The site on this Knr4/Smi1-like domain-containing protein posed a mixed chemical problem. Hydrophobic and aromatic side chains lay beside acidic ones, so a binder had to cover greasy surface without leaving carboxylates stripped of both water and partners.

Target sequence: MWKNMILEIGDILKSVNYKLNTPATDTEVQRLREHVKEKFNVDLPSEYEEFLKTVNGLDFDGLVLYGVDSSLLETKKDEHICGFIDTNEIWYENEFQKEYLFFGDSNIAWFCKSLSDGTYLELDKPSGTVMNTYNDFNTMLEEALKITLL

Starting binder, a helical miniprotein of 92 residues: SELEDRAFRILRYGDPEEELRDLLKEVAEEGEHEDVFQIIPFVLVRNRNIFFYLLEYLEELAEELGSEYAEEIEEILEEAREALERRRELRR

A model of the two together, with the target as the first chain:
Amino acid sequence: MWKNMILEIGDILKSVNYKLNTPATDTEVQRLREHVKEKFNVDLPSEYEEFLKTVNGLDFDGLVLYGVDSSLLETKKDEHICGFIDTNEIWYENEFQKEYLFFGDSNIAWFCKSLSDGTYLELDKPSGTVMNTYNDFNTMLEEALKITLL
Amino acid sequence: SELEDRAFRILRYGDPEEELRDLLKEVAEEGEHEDVFQIIPFVLVRNRNIFFYLLEYLEELAEELGSEYAEEIEEILEEAREALERRRELRR
């Protein structure tokens, strides 16, 4: 289960005096959900919302998983968060990338959901070639996290 | 911290192999050795491949800066090696 992998990452971070990002609150996730609906006309997957309430984004060993944008947080934090909305807007500068809702990336991969058929994908970065498909967000998340722990 | 913010932007948006080396050189030349100690663990947790790339430069930097800085840099390298070994143990 991905939550156990998050705990392992937390232990590694603690060994060098870092901590996991503070979990997003219910209010902060609601704000993100509303802004994503407004800007992109899509719903957030509930499993991604559960991730955010466990850890508000992750930046570990080449893997970046997006969190609730800092502008939507109830309090300022000294945490480095790649915002979900801001990052998707960067990817959407390329018209082909508007077919997807992006949740994270590495140097070689995007982790996203196809907006046309709802499948979860790992895309080769930068070619956009589909490298893997997943049935749900949690399966994609687990595979992405496993790579950081190798 | 401002150094962590700079390193974050380099890792995310820049050319980290070149720009982190330049940042480390800048900080070392300004005599702010404690700031070098902040950057190394920050890079290690975020991208171990970039960290490995920087290791050879850090060893060269330690030789250039003299014995007092060399000891401090070697201490950081020992801590980094221990953190990497912990990661290997977690994979088992």
């Amino acid at each position: 289960m991905w939550k156990n992998m998050i705990l392992e990452i937390g232990d590694i971070l603690k060994s060098v005096n870092y901590k996991l990002n503070t979990p997003a609150t219910d209010t902060e996730v609601q704000r993100l959900r509303e802004h994503v609906k407004e800007k992109f006309n899509v719903d957030l997957p509930s499993e991604y919302e559960e991730f955010l309430k466990t850890v508000n984004g992750l930046d570990f060993d080449g893997l970046v998983l997006y969190g609730v944008d800092s502008s939507l947080l109830e309090t300022k934090k000294d945490e480095h968060i790649c915002g979900f909305i801001d990052t998707n807007e960067i990817w959407y500068e390329n018209e082909f990338q508007k077919e997807y809702l992006f949740f994270g990336d590495s140097n070689i991969a995007w982790f996203c959901k196809s907006l046309s058929d709802g499948t979860y994908l790992e895309l080769d970065k930068p070619s956009g070639t589909v490298m893997n498909t997943y049935n749900d967000f949690n399966t994609m998340l687990e595979e992405a996290l496993k790579i950081t722990l190798l | 911290s401002e150094l962590e913010d700079r390193a974050f932007r380099i890792l995310r948006y820049g050319d980290p192999e070149e720009e982190l080396r330049d940042l480390l050189k800048e900080v070392a030349e300004e005599g702010e050795h404690e700031d070098v100690f902040q950057i190394i663990p920050f890079v290690l947790v975020r991208n171990r491949n970039i960290f490995f790339y920087l290791l050879e430069y850090l060893e060269e930097l330690a030789e250039e800066l003299g014995s007092e800085y060399a000891e401090e840099i070697e201490e950081i390298l020992e801590e980094a090696r221990e953190a990497l070994e912990r990661r290997r143990e977690l994979r088992r």

All structures and effects on binding described here were computed, and none was tested by experiment.

In the starting model, binder V45 lay against target L13 and V16, and binder F42 against target Y18 and H80. The binder's R12, R46 and R48 formed salt bridges with the target's D105, D59 and D61, respectively, while binder R87 also reached D61. Each mutant was built on the template, the best design up to that point, and compared with it. Substitutions always refer to the binder.

## Mutant 1: R46Y+L90E+R91Q

The binder with R46Y+L90E+R91Q was expected to bind less avidly than the template. Binder R46 had paired with target D59, L90 had rested on target I12, and R91 had lain against target L149 and L150. The mutant could not be placed reliably, so its contacts were unknown. Removing a salt bridge and putting a charge beside a hydrophobic residue were both plausible costs. The template was kept.

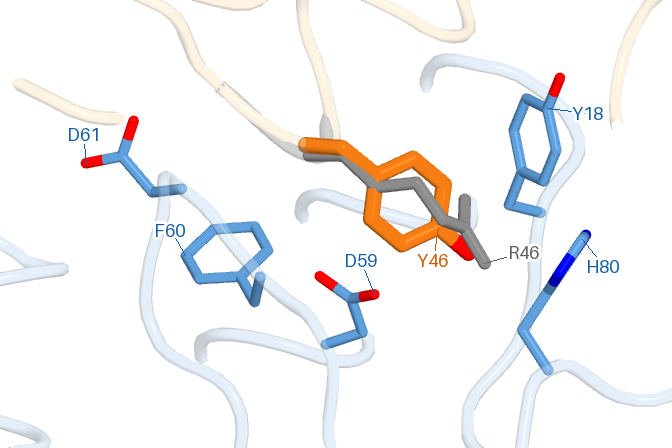
R46Y near target D59, F60 and D61, with the old side chain in gray, the new one in orange and target residues in blue. These views use one predicted model apiece and draw its polar contacts as dashes; the text goes by what most predictions agree on, which may be fewer bonds.

## Mutant 2: V45A+R46Q

The modelled interface after V45A+R46Q was far less stable, and the pair was dropped. Besides their side-chain contacts, binder V45 and R46 had hydrogen-bonded through their backbones to the target loop at D61 and G62. No dependable pose emerged for the mutant. Alanine would cover less of target L13 and V16, and glutamine offers no charge to D59, so together they may have loosened the segment that held those backbone bonds.

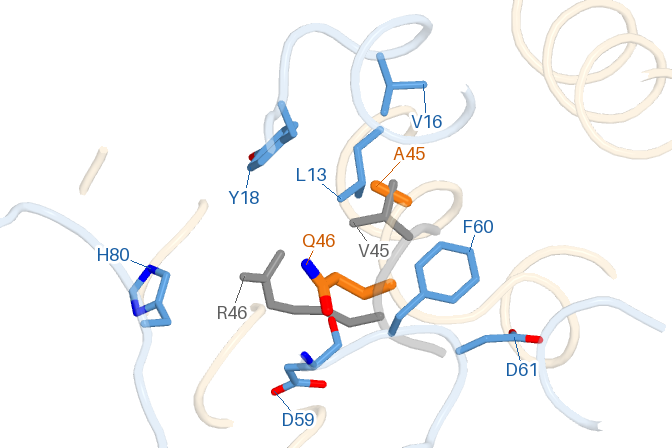
V45A and R46Q near target L13, V16, D59 and D61.

## Mutant 3: E4D+R12Y+R87L

E4D+R12Y+R87L yielded a looser predicted binder and was set aside. Binder E4 had hydrogen-bonded to target Y18. R12 had lain across target V64 and C82 while pairing with D105, and R87 had covered target I12 and F60 while pairing with D61. Arginine can do both jobs because its charged tip sits on a hydrocarbon stalk, whereas tyrosine and leucine offer no charge. With the new pose uncertain, however, no single substitution could be blamed.

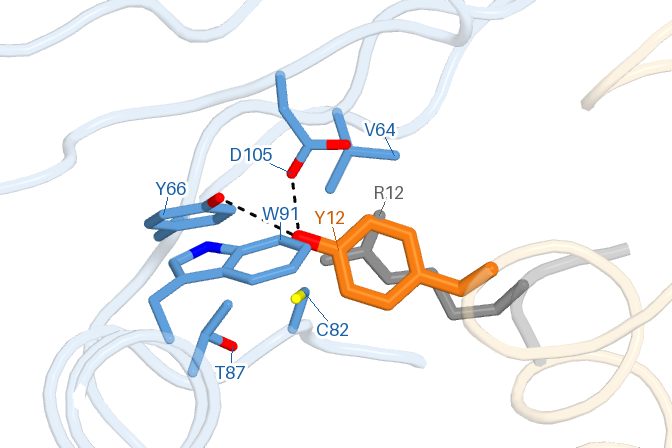
R12Y near target V64, C82 and D105.

## Mutant 4: D5Y+L44M

Given D5Y+L44M, computed binding stayed level. Binder D5 had hydrogen-bonded to target H80, which the tyrosine only grazed. Binder position 44 went from brushing target D61 to resting on V16, and binder R87 gained a hydrogen bond to the backbone of target T148. Gains and losses may have cancelled, and the template stood.

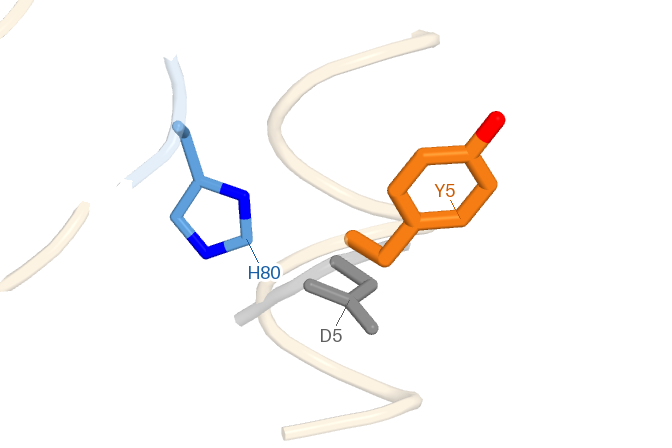
D5Y beside target H80.

## Mutant 5: S1N+R87F

The S1N+R87F variant was predicted to bind better and became the template. Binder F87 kept the contact with target I12 and F60 but gave up the salt bridge to D61, which binder R91 now formed instead. An aromatic ring plausibly suited this hydrophobic patch, especially with another arginine serving the acid.

Binder N1 gained a backbone hydrogen bond to target D78, and binder Q38 and P41 engaged target Y18, while R48 lost its hydrogen bonds to target D61 and L150. With so much shifting, this mutant alone could not apportion the credit.

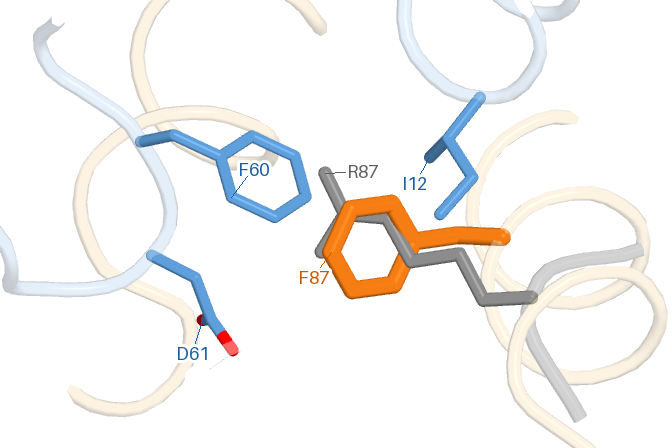
R87F near target I12, F60 and D61, with the old binder laid onto the new pose.

## Mutant 6: R21K

Against the template, R21K likely tied on predicted binding and was not adopted. Neither side chain made lasting contact with the target, and the charge was unchanged. Binder F8 picked up a contact with target C82, to no evident benefit.

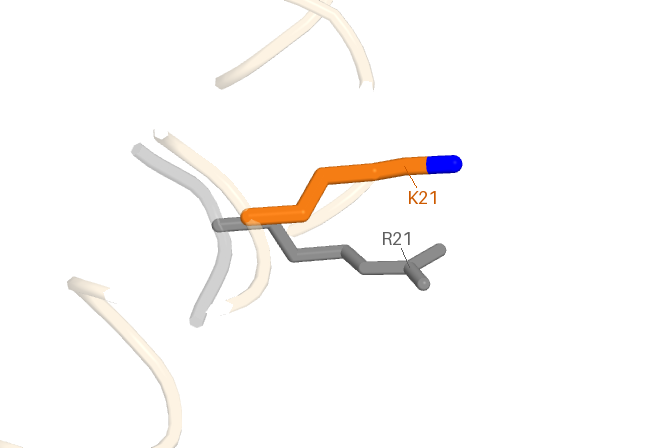
R21K, with no target residue close enough to be drawn.

## Mutant 7: P41I

The binder with P41I was expected to bind far more avidly, and it became the template. Proline had contacted only target Y18, while isoleucine lay against both V16 and Y18. The branched side chain probably buried more hydrophobic surface, and removing proline may also have steadied the binder's third helix by restoring a backbone NH. The gain came despite lost contacts between binder R12 and target V64, and binder Q38 and target Y18.

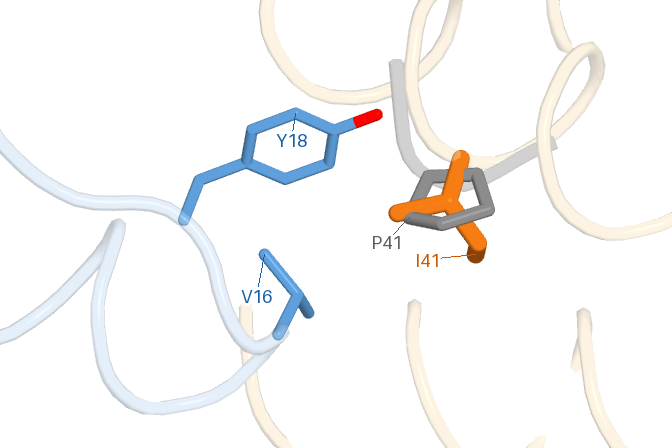
P41I beside target V16 and Y18.

## Mutant 8: F8Y+R91E

After F8Y+R91E, the modelled interface was less stable, so the template was retained. Binder Y8 sat against target H80 much as phenylalanine had. Binder R91 had covered target I12 and F60, paired with D61 and hydrogen-bonded to the backbone of T148. Glutamate lost these contacts and brought a negative charge close to D61, making repulsion the likelier explanation, although neither substitution was tried alone.

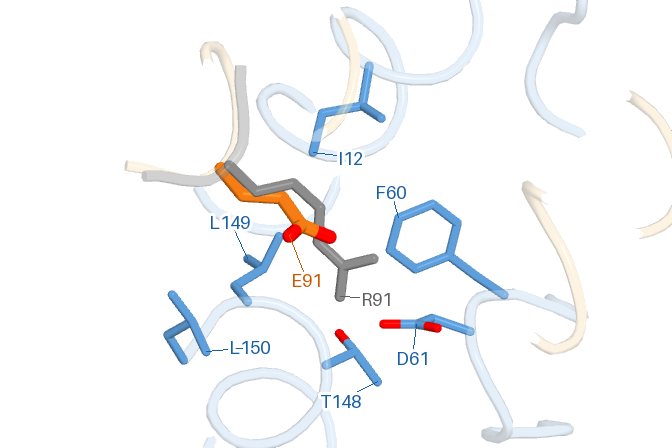
R91E near target I12, F60, D61 and T148.

## Mutant 9: E4K+H33F+Y53M

E4K+H33F+Y53M yielded a tighter predicted binder, and all three substitutions were carried forward. Binder E4 had hydrogen-bonded to target Y18 and leaned on H80, but lysine hardly reached either. Positions 33 and 53 had no persistent target contact before or after. Elsewhere, binder R12 regained target V64, V45 met target Y18 and R46 gained a backbone hydrogen bond with target D61, while N1 lost its bond to target D78.

The substituted residues' own contacts did not explain the gain. A more positive charge near an acidic site, or altered packing within the binder, may have contributed.

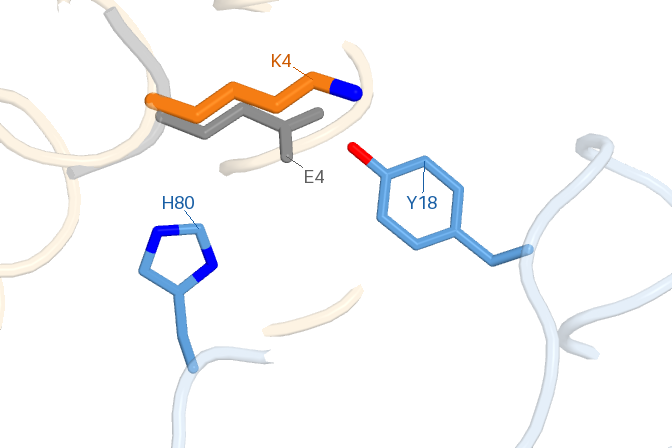
E4K near target Y18 and H80.

## Mutant 10: S67P

With S67P, computed binding stayed level, and the template was unchanged. This position in the binder's fifth helix was away from the interface with either residue. Proline often disrupts helices, but any distortion here apparently left the binding face intact.

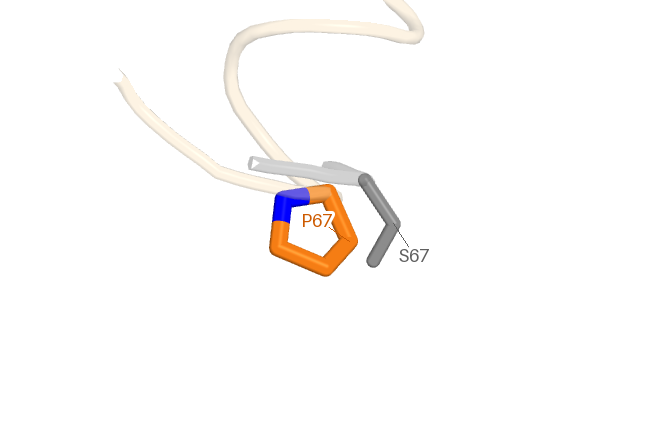
S67P, with no target residue near enough to be shown.

## Mutant 11: N1S

The N1S variant was predicted to bind about as well, and N1 was kept. Both residues merely skimmed target D78. Because this reversal cost nothing evident, it pointed to R87F as the useful part of mutant 5, though the template had changed in between.

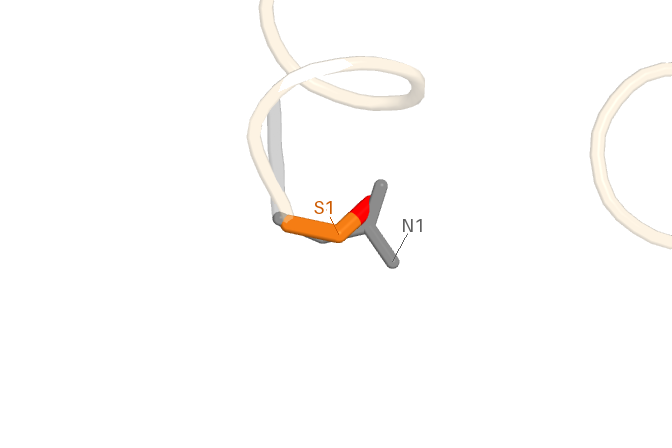
N1S, with no target residue within drawing range.

## Mutant 12: Q38E

Q38E likely tied with the template on predicted binding and was not taken up. Glutamine and glutamate both made only glancing contact with target Y18. Unlike the glutamate placed beside target D61, this added charge was tolerated, perhaps because it remained exposed to water.

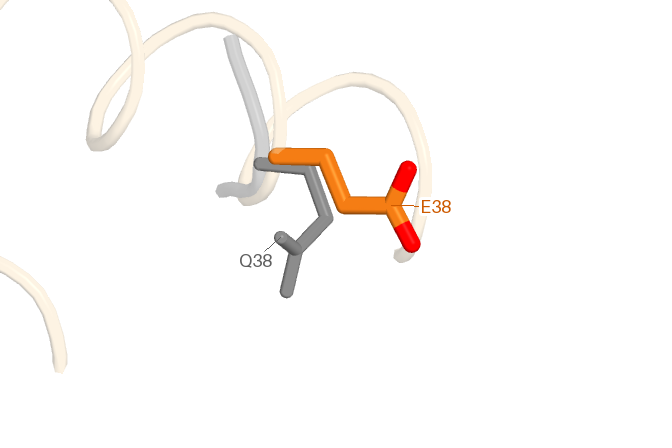
Q38E, with no target residue close enough to appear.

## Mutant 13: K4E+F87L+R91L

The binder with K4E+F87L+R91L was expected to bind less avidly and was discarded. Binder E4 recovered its hydrogen bond to target Y18 but sat near the like-charged target D78. Binder L87 contacted target I12 and V16 and no longer reached F60. Binder L91 held only target I12, losing F60, the D61 salt bridge and the T148 hydrogen bond. Repulsion and the loss of cover over F60 were both possible causes.

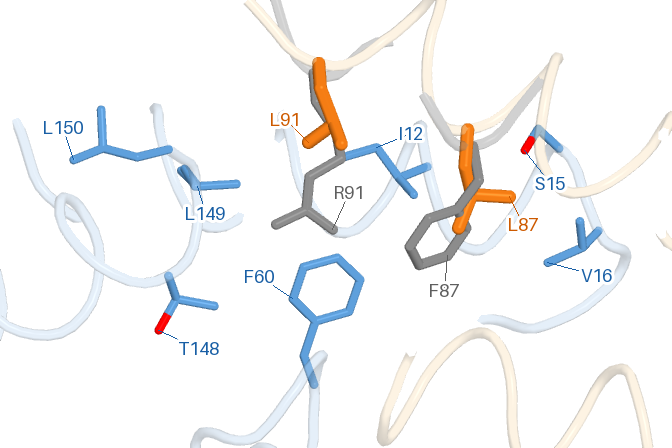
F87L and R91L near target I12, V16, F60 and T148.

## Mutant 14: Q38L+I41L+F42W

The modelled interface after Q38L+I41L+F42W was far less stable, and the template stayed. Binder L38 remained marginal, and L41 met target V16 and Y18 as isoleucine had. Binder W42 kept target Y18 but lost H80, and R48 lost its backbone hydrogen bond to target D61. The bulkier indole may have fitted poorly, or leucine's different branching may have mattered. All three residues were hydrophobic, which suggested that shape counted as well as greasiness.

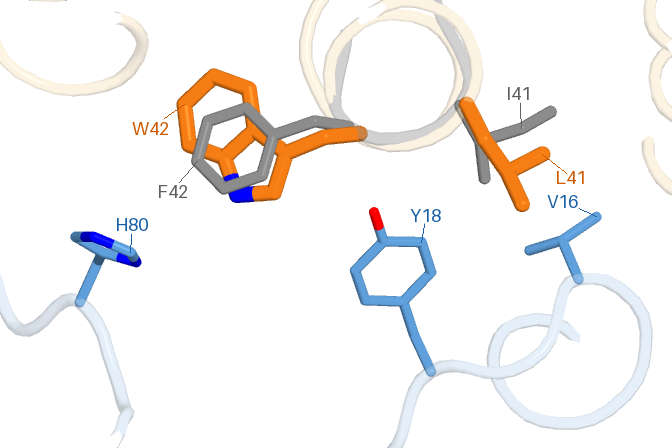
I41L and F42W near target V16, Y18 and H80.

## Mutant 15: E18R+S67P+R91L

E18R+S67P+R91L yielded a predicted binder equivalent to the template and was not adopted. Binder positions 18 and 67 stayed clear of the target. Binder L91 gave up the salt bridge to target D61 and the hydrogen bond to T148, but lay against I12, F60 and L149. Hydrophobic contact may have made up the difference. This suggested that R91L alone did not account for mutant 13, although E18R could have masked a cost.

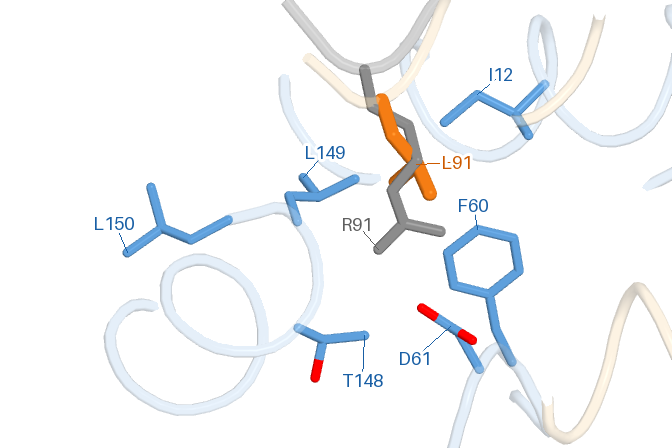
R91L near target I12, F60, D61 and L149.

## What the target wanted

The best design was mutant 9, carrying S1N+E4K+H33F+P41I+Y53M+R87F. It was predicted to bind far better than the starting binder, with a confidently modelled interface.

Final sequence: NELKDRAFRILRYGDPEEELRDLLKEVAEEGEFEDVFQIIIFVLVRNRNIFFMLLEYLEELAEELGSEYAEEIEEILEEAREALERFRELRR

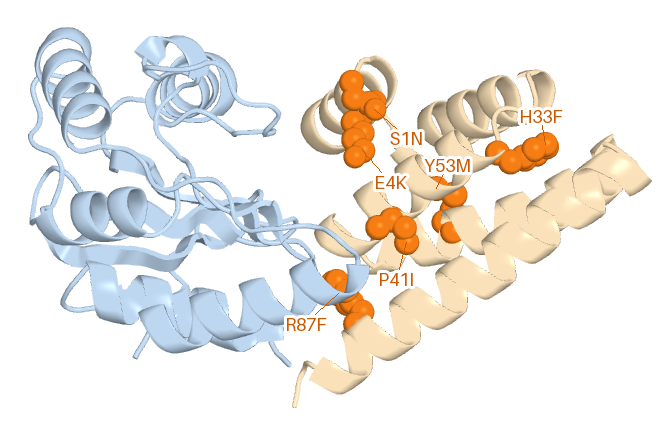
The final complex, with the target in pale blue, the binder in pale orange and the side chains that differ from the start as orange spheres.

The predictions favored well-fitted hydrophobic side chains on the binder's third helix: I41 against target V16 and Y18, F42 against Y18 and H80, and V45 against L13 and Y18. Isoleucine at 41 had the clearest support, as the only gain traced to a single substitution. On the fifth helix, they favored phenylalanine at 87 over target I12 and F60, with binder L90 alongside.

Around these patches, the favored designs kept arginines at binder positions 12, 46 and 48, facing target D105, D59 and D61, and backbone hydrogen bonds from positions 45 and 46 to the target's D61 loop. Binder position 91 appeared to accept either arginine or leucine.

Mostly on the evidence of combined substitutions, the predictions argued against acidic residues near target D61 or D78, against shrinking binder V45 while neutralizing R46, and against enlarging binder F42 while reshaping I41. Single substitutions at the peripheral binder positions 1, 21, 38 and 67 made little predicted difference.